# Swapping residues in a nanobody against an anti-sigma factor antagonist

The target is an anti-sigma factor antagonist from Prevotella sp.: MFKITLSEQTEKLVFILVGDLDNAASPEAARGFEPVFERTDCNVLIDCTELNYISSSGLRILLNLYKHTHANHHWVTLKGMSNEVREVLVLGGFLQLFLTED

The starting nanobody, numbered sequentially along its chain: QVQLVESGGGLVQAGGSLRLSCAASGSISGLFSMGWYRQAPGKQRELVAAIFSGGITEYADSVKGRFTISRDNAKNTVYLQMNSLKPGDTAVYYCNLELIVGRRVYEYWGQGTQVTVSS

Structure prediction before any mutation:
Amino acid sequence: MFKITLSEQTEKLVFILVGDLDNAASPEAARGFEPVFERTDCNVLIDCTELNYISSSGLRILLNLYKHTHANHHWVTLKGMSNEVREVLVLGGFLQLFLTED
Amino acid sequence: QVQLVESGGGLVQAGGSLRLSCAASGSISGLFSMGWYRQAPGKQRELVAAIFSGGITEYADSVKGRFTISRDNAKNTVYLQMNSLKPGDTAVYYCNLELIVGRRVYEYWGQGTQVTVSS
Repeated sequence: MFKITLSEQTEKLVFILVGDLDNAASPEAARGFEPVFERTDCNVLIDCTELNYISSSGLRILLNLYKHTHANHHWVTLKGMSNEVREVLVLGGFLQLFLTED
Repeated sequence: QVQLVESGGGLVQAGGSLRLSCAASGSISGLFSMGWYRQAPGKQRELVAAIFSGGITEYADSVKGRFTISRDNAKNTVYLQMNSLKPGDTAVYYCNLELIVGRRVYEYWGQGTQVTVSS
């Protein structure tokens, strides 16, 4: 089961991810992140504290978020990643693209 | 500057196999994602398979178990082994490379190779 919630959209966009961002959930996640691509003026925070799993398709989604925000001189912060999720990003080679928070 | 050269497409009967290859000409080092997208007439381009520089692979659900992506690091080449082909796999297949240098992402595409699966 996967859920994405846009919890703030004024000065920055804040998303809360819950559950497993697997291949089956990826279309829902991509739709949930659409507000990011409609703007060029904000940073993005992704709250991963309740994110249990991320697949390679989830990594693709995060890469696309990075590409958009970086082209517009903004950044993506990943908050509260579990060790398992963090390791997947390290192995995929993408962790260096993001700011991180506990 | 990187150029991508695809090969291996063609016409095959349903149930058959094809092996696509994509060779990158030029220098590749560091972090990258390399793989294949496909586009059938009247449809949007969709991811088929990709491999990241660290070895993690990604597959579309429609091809899982039938297609296998692999990489030859010495030749800067990726391969897509396509088994149990179905008419629905008919499309132009494009090689894609996303190369990360510092904090910049560079994107390269091949010219496309036609795969046609007859029933």

All structures and binding changes here are computed, not measured in the lab.

1. The nanobody's E98 forms salt bridges with target R60 and K67, and its E107 with K67. Which binds more strongly, the E98L/E107L mutant or the starting design? Prediction: the starting design. The mutant has no reliable binding pose. Leucine cannot pair with positive charges, a likely cause, though neither swap is tested alone.

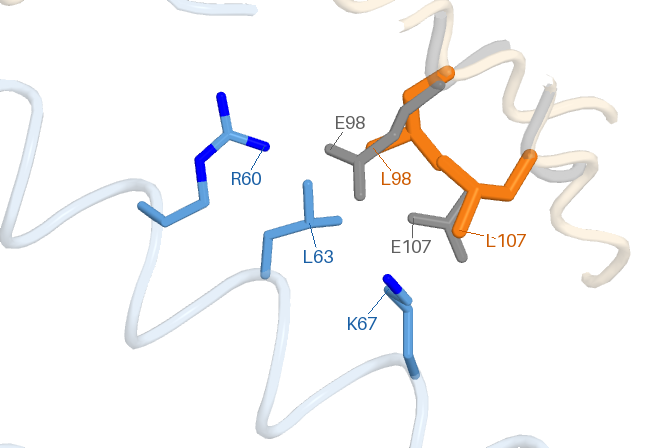
E98L and E107L overlaid on the earlier pose, with old side chains gray, new ones orange and target R60, L63 and K67 blue. Here and below, any dashes link polar atoms that lie close in one sampled model; the text follows the consensus of the predictions, so the two can differ.

2. E58F replaces a glutamate that rests against target S56 and S57 and pairs with R60. Does the mutant gain or lose affinity? Prediction: it loses affinity. Its placement is uncertain, but R60 probably prefers an acidic partner to an uncharged ring.

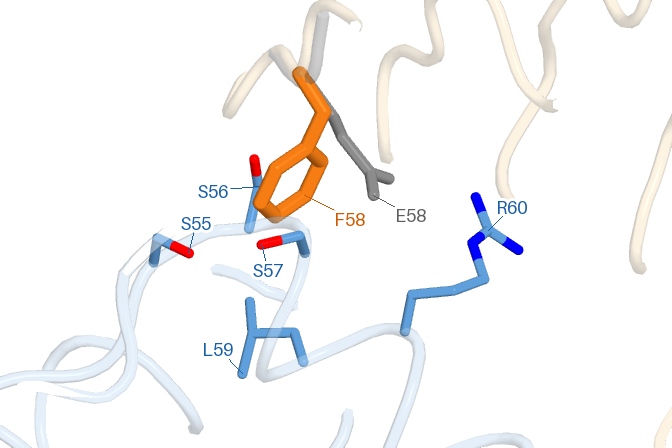
E58F overlaid on the earlier pose, near target S56, S57 and R60.

3. G54, in the nanobody's CDR2 loop, only grazes target L91. Does G54S improve binding? Prediction: no, binding is on a par, so glycine stays. Serine settles against L91, and the nanobody's G102 backbone gains a hydrogen bond to target Q96, apparently to little benefit.

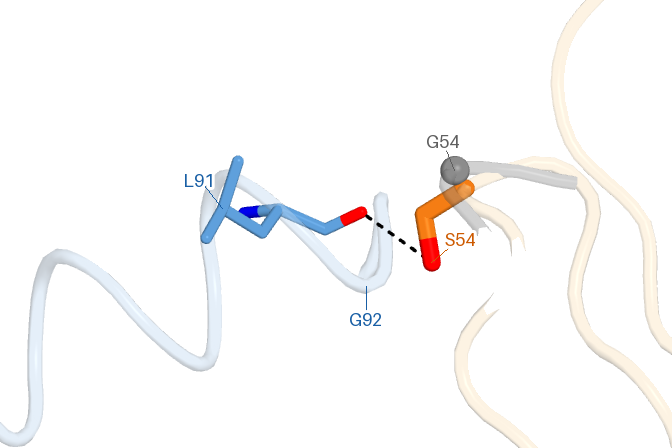
G54S beside target L91 and G92.

4. I56V shortens a side chain lying against target L91, while Y59A removes a ring that brushes target N23. Would I regret ordering the pair? Prediction: probably, as binding gets worse. No dependable pose emerges. Reduced hydrophobic contact with L91 is plausible, but either swap could be responsible.

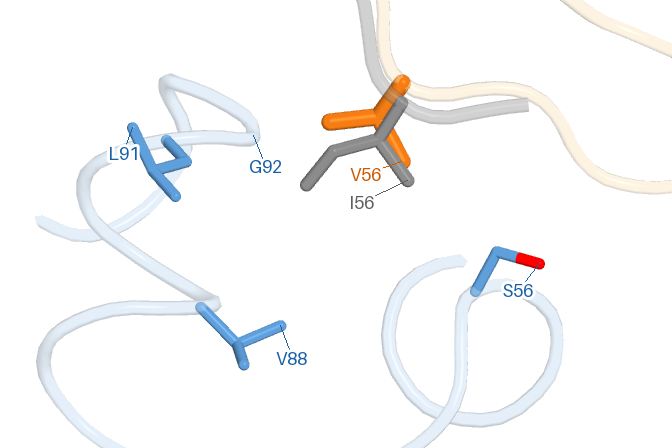
I56V overlaid on the earlier pose, near target S56, V88 and L91.

5. I100, in CDR3, nestles against target F94 and L97. Would I100T compromise the nanobody's hold? Prediction: yes, it likely would. The mutant cannot be placed with confidence. Threonine is smaller and more polar, which probably suits this greasy patch poorly.

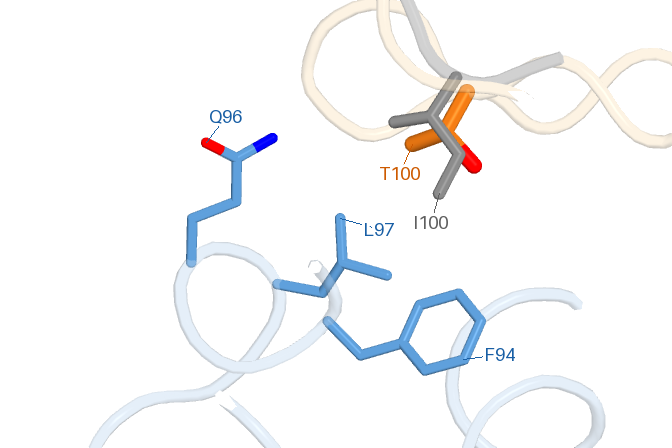
I100T overlaid on the earlier pose, near target F94, Q96 and L97.

6. S33, in CDR1, just reaches target R60. Which binds more strongly, S33L or the starting design? Prediction: the starting design. There is no trustworthy pose to inspect, but leucine may crowd the charged R60 with nonpolar bulk.

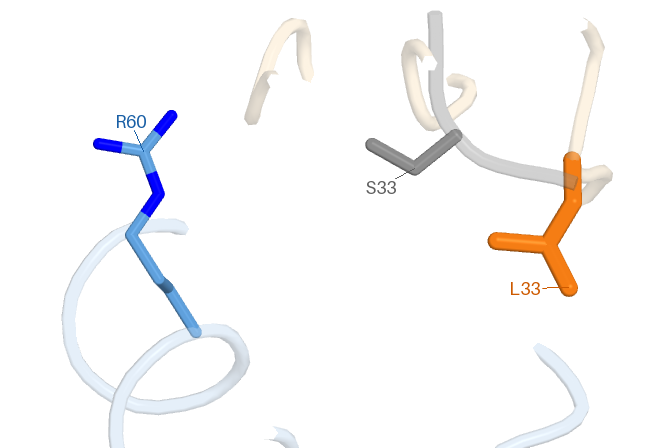
S33L beside target R60.

7. S33T keeps the hydroxyl of that same serine near target R60 and adds a methyl group. Does affinity rise or fall? Prediction: it falls. The pose is again unresolved, and even a little extra nonpolar bulk may be unwelcome here.

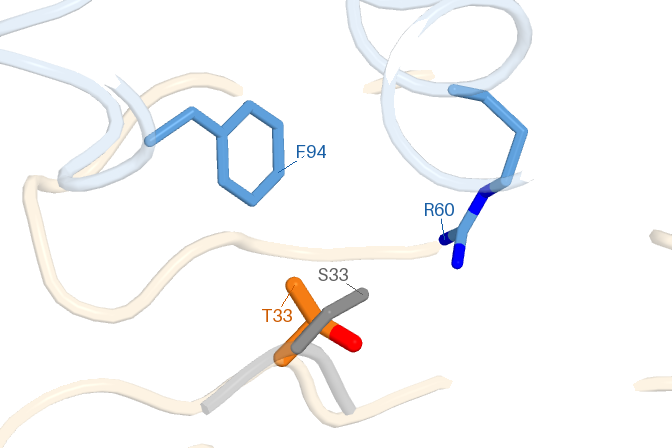
S33T beside target R60 and F94.

8. L31I changes a residue with no steady target contact, and S33D puts an acid where serine grazes target R60. Does the pair improve binding? Prediction: no, binding is comparable, and neither swap is kept. I31 meets target G93, while D33 skims G92 and F94. Backbone hydrogen bonds form from nanobody G54 and G102 to target L91 and Q96, perhaps offset by E107 losing its salt bridge to target K67.

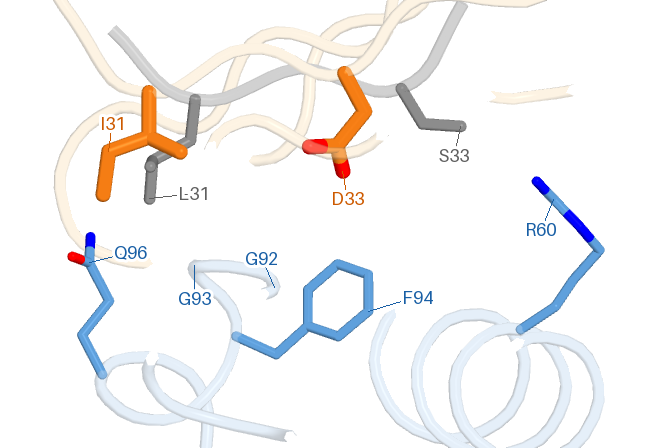
L31I and S33D near target R60, G92, G93 and F94.

9. The nanobody's F32 makes no consistent contact with the target. Is F32I a swap I'd regret ordering? Prediction: no, it improves binding and becomes the best design so far. Isoleucine packs against target L63 and F94, suggesting its shape fits this hydrophobic surface better. Nanobody F52 and I56 also gain contacts with target L59 and S56, respectively, and G54 hydrogen-bonds to target L91, backbone to backbone.

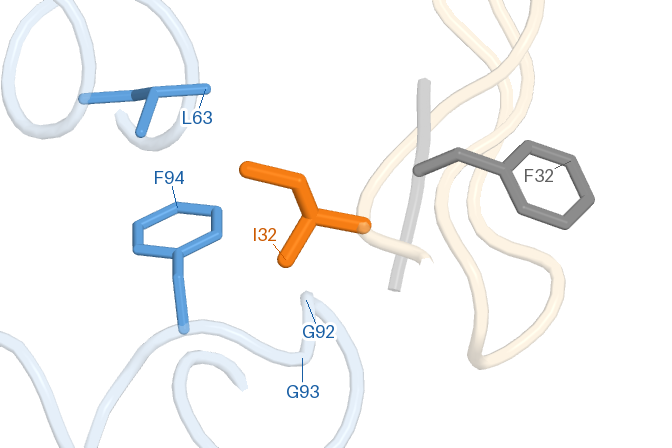
F32I beside target L63 and F94.

10. S53D alters a light contact with target L91, G92 and G93, and R104G removes a side chain from a residue grazing target H70. Would they loosen the hold? Prediction: unlikely, as it stays about the same, and neither is kept. D53 brushes L91 and G92, and G104 still grazes H70, so both positions seem peripheral.

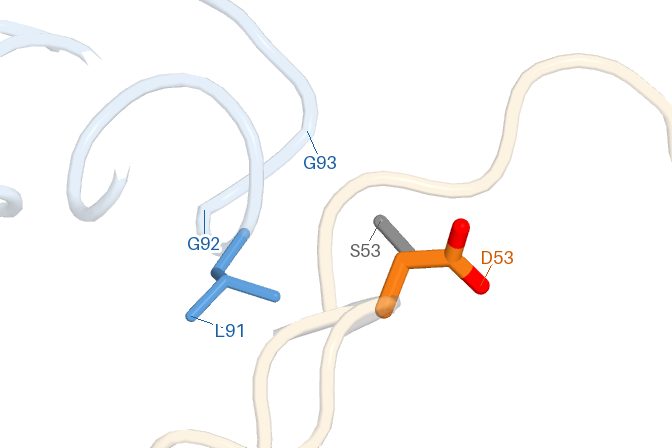
S53D near target L91, G92 and G93.

11. Nanobody L99 has no steady target contact, while R103 hydrogen-bonds through its backbone to target Y66 and H70 and also bonds to target L97's backbone. Which binds more strongly, L99K/R103F or the best design so far? Prediction: the mutant appears stronger, and both swaps carry forward. K99 makes no steady contact either, and F103 keeps only the Y66 bond. These contacts do not explain the gain.

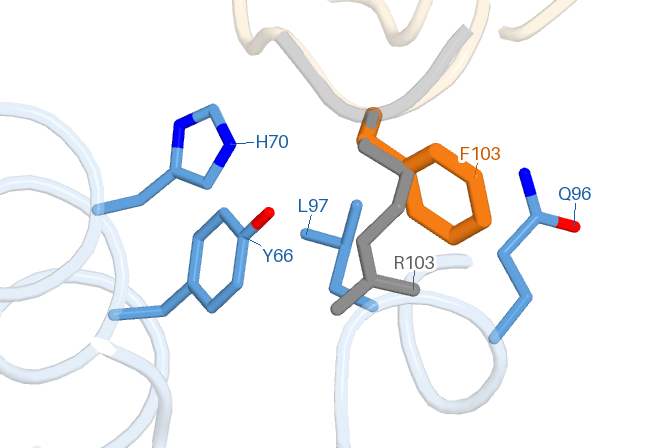
R103F near target Y66, H70, Q96 and L97.

12. The nanobody's T57 backbone hydrogen-bonds to target S56. Does T57D gain or lose affinity against the best design so far? Prediction: it gains affinity and is kept. The bond persists, and nanobody F52 now leans on target R60. Extra negative charge may suit this basic neighborhood, although D57 shows no salt bridge.

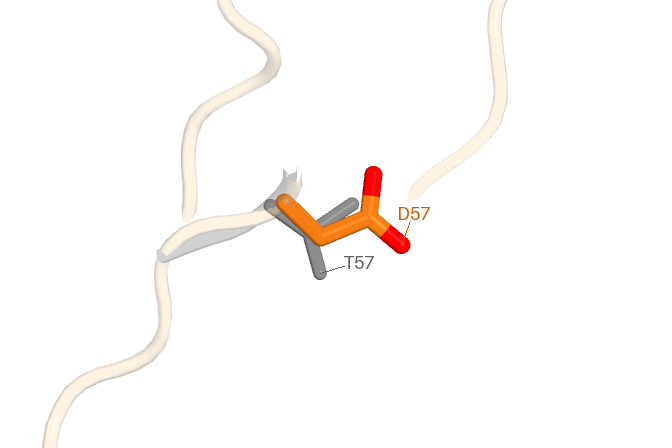
A close-up of T57D.

13. Nanobody F52 sits against target L59, R60, G92 and F94, and nanobody I100 against F94 and L97. Does F52L/I100V improve on the best design so far? Prediction: no, binding declines sharply. L52 touches target S56, L59 and F94, while V100 trades F94 for Q96. Despite new contacts elsewhere, nanobody G54 and I56 lose their grip on target L91. The smaller side chains probably fill the interface less well, though their effects are entangled here.

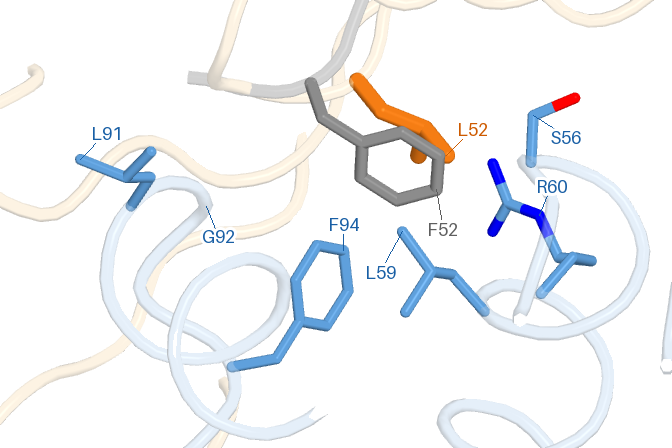
F52L among target S56, L59, R60, G92 and F94.

14. F103W enlarges a ring that now rests on target H70 and W75, its backbone bonded to Y66, while R104G trims the neighbor grazing H70. Would I regret ordering this mutant? Prediction: no, binding improves greatly, and both swaps stay. W103 adds packing against target L97 and a backbone bond to H70, and nanobody I100 reaches target Q96. The broader ring may cover this patch better, and glycine may help the loop adjust, but neither swap is isolated.

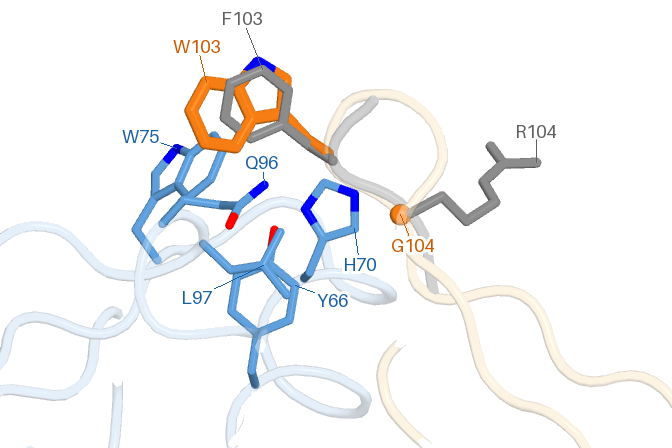
F103W and R104G near target Y66, H70, W75 and L97.

15. Nanobody I32 presses against target L63 and F94, and nanobody G102 skims target L97. Would I32G/G102N compromise the hold of the best design so far? Prediction: yes, severely. G32 has no steady contact, and N102 merely brushes target Q96. CDR3 picks up contacts, but CDR2 loses packing against target L59 and G92 and its backbone bond to L91. Removing isoleucine plausibly leaves a hydrophobic gap, though G102N may contribute.

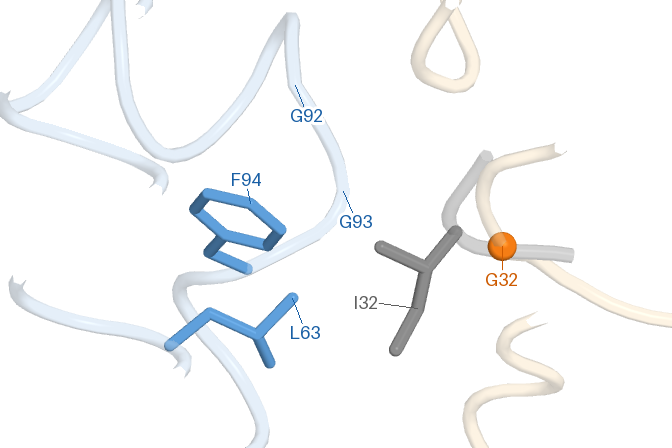
I32G beside target L63 and F94.

16. The nanobody's F52 now contacts target S56, L59, R60, G92 and F94. Which binds more strongly, F52L alone or the best design so far? Prediction: the best design so far, by a wide margin. The mutant finds no convincing pose, suggesting leucine cannot span the surface that the flat aromatic ring covers.

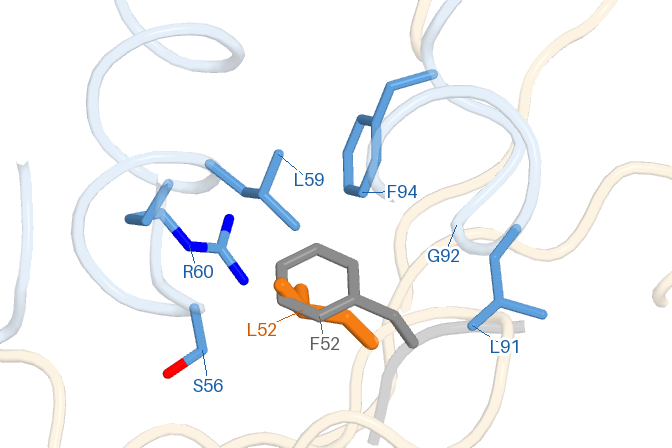
F52L near target S56, L59, R60, G92 and F94.

The overall best is mutant 14, predicted to bind far better than the start. It carries F32I, T57D, L99K, R103W and R104G.

Its sequence: QVQLVESGGGLVQAGGSLRLSCAASGSISGLISMGWYRQAPGKQRELVAAIFSGGIDEYADSVKGRFTISRDNAKNTVYLQMNSLKPGDTAVYYCNLEKIVGWGVYEYWGQGTQVTVSS

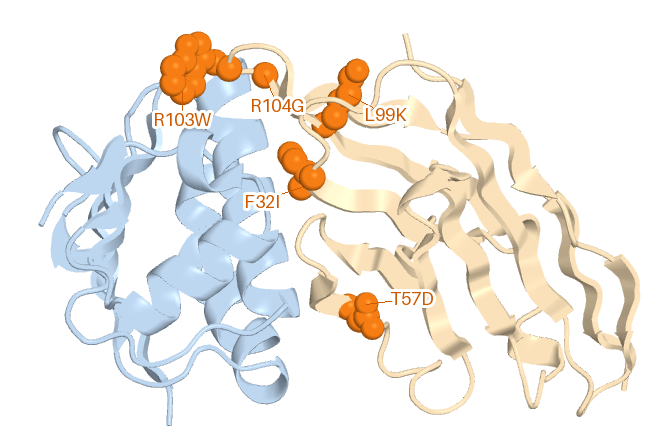
The final complex, with the target pale blue, the nanobody pale orange and side chains that differ from the start as orange spheres.

The predictions favor a binder that covers the target's hydrophobic helical surface with well-fitted side chains: isoleucine at 32 against target L63 and F94, phenylalanine at 52 across L59 and F94, and isoleucine at 100 against F94 and L97. They also favor tryptophan at 103, alongside glycine at 104, lying on target H70, W75 and L97.

For the target's R60 and K67, they favor acidic partners at nanobody positions 58, 98 and 107. In CDR2, aspartate is preferred to threonine at 57, while G54 and I56 hold target L91 through a backbone bond and packing.

The swaps to avoid, on these predictions, are those that shrink the central hydrophobic side chains, replace the salt-bridging acids with greasy residues, or add nonpolar bulk at nanobody position 33.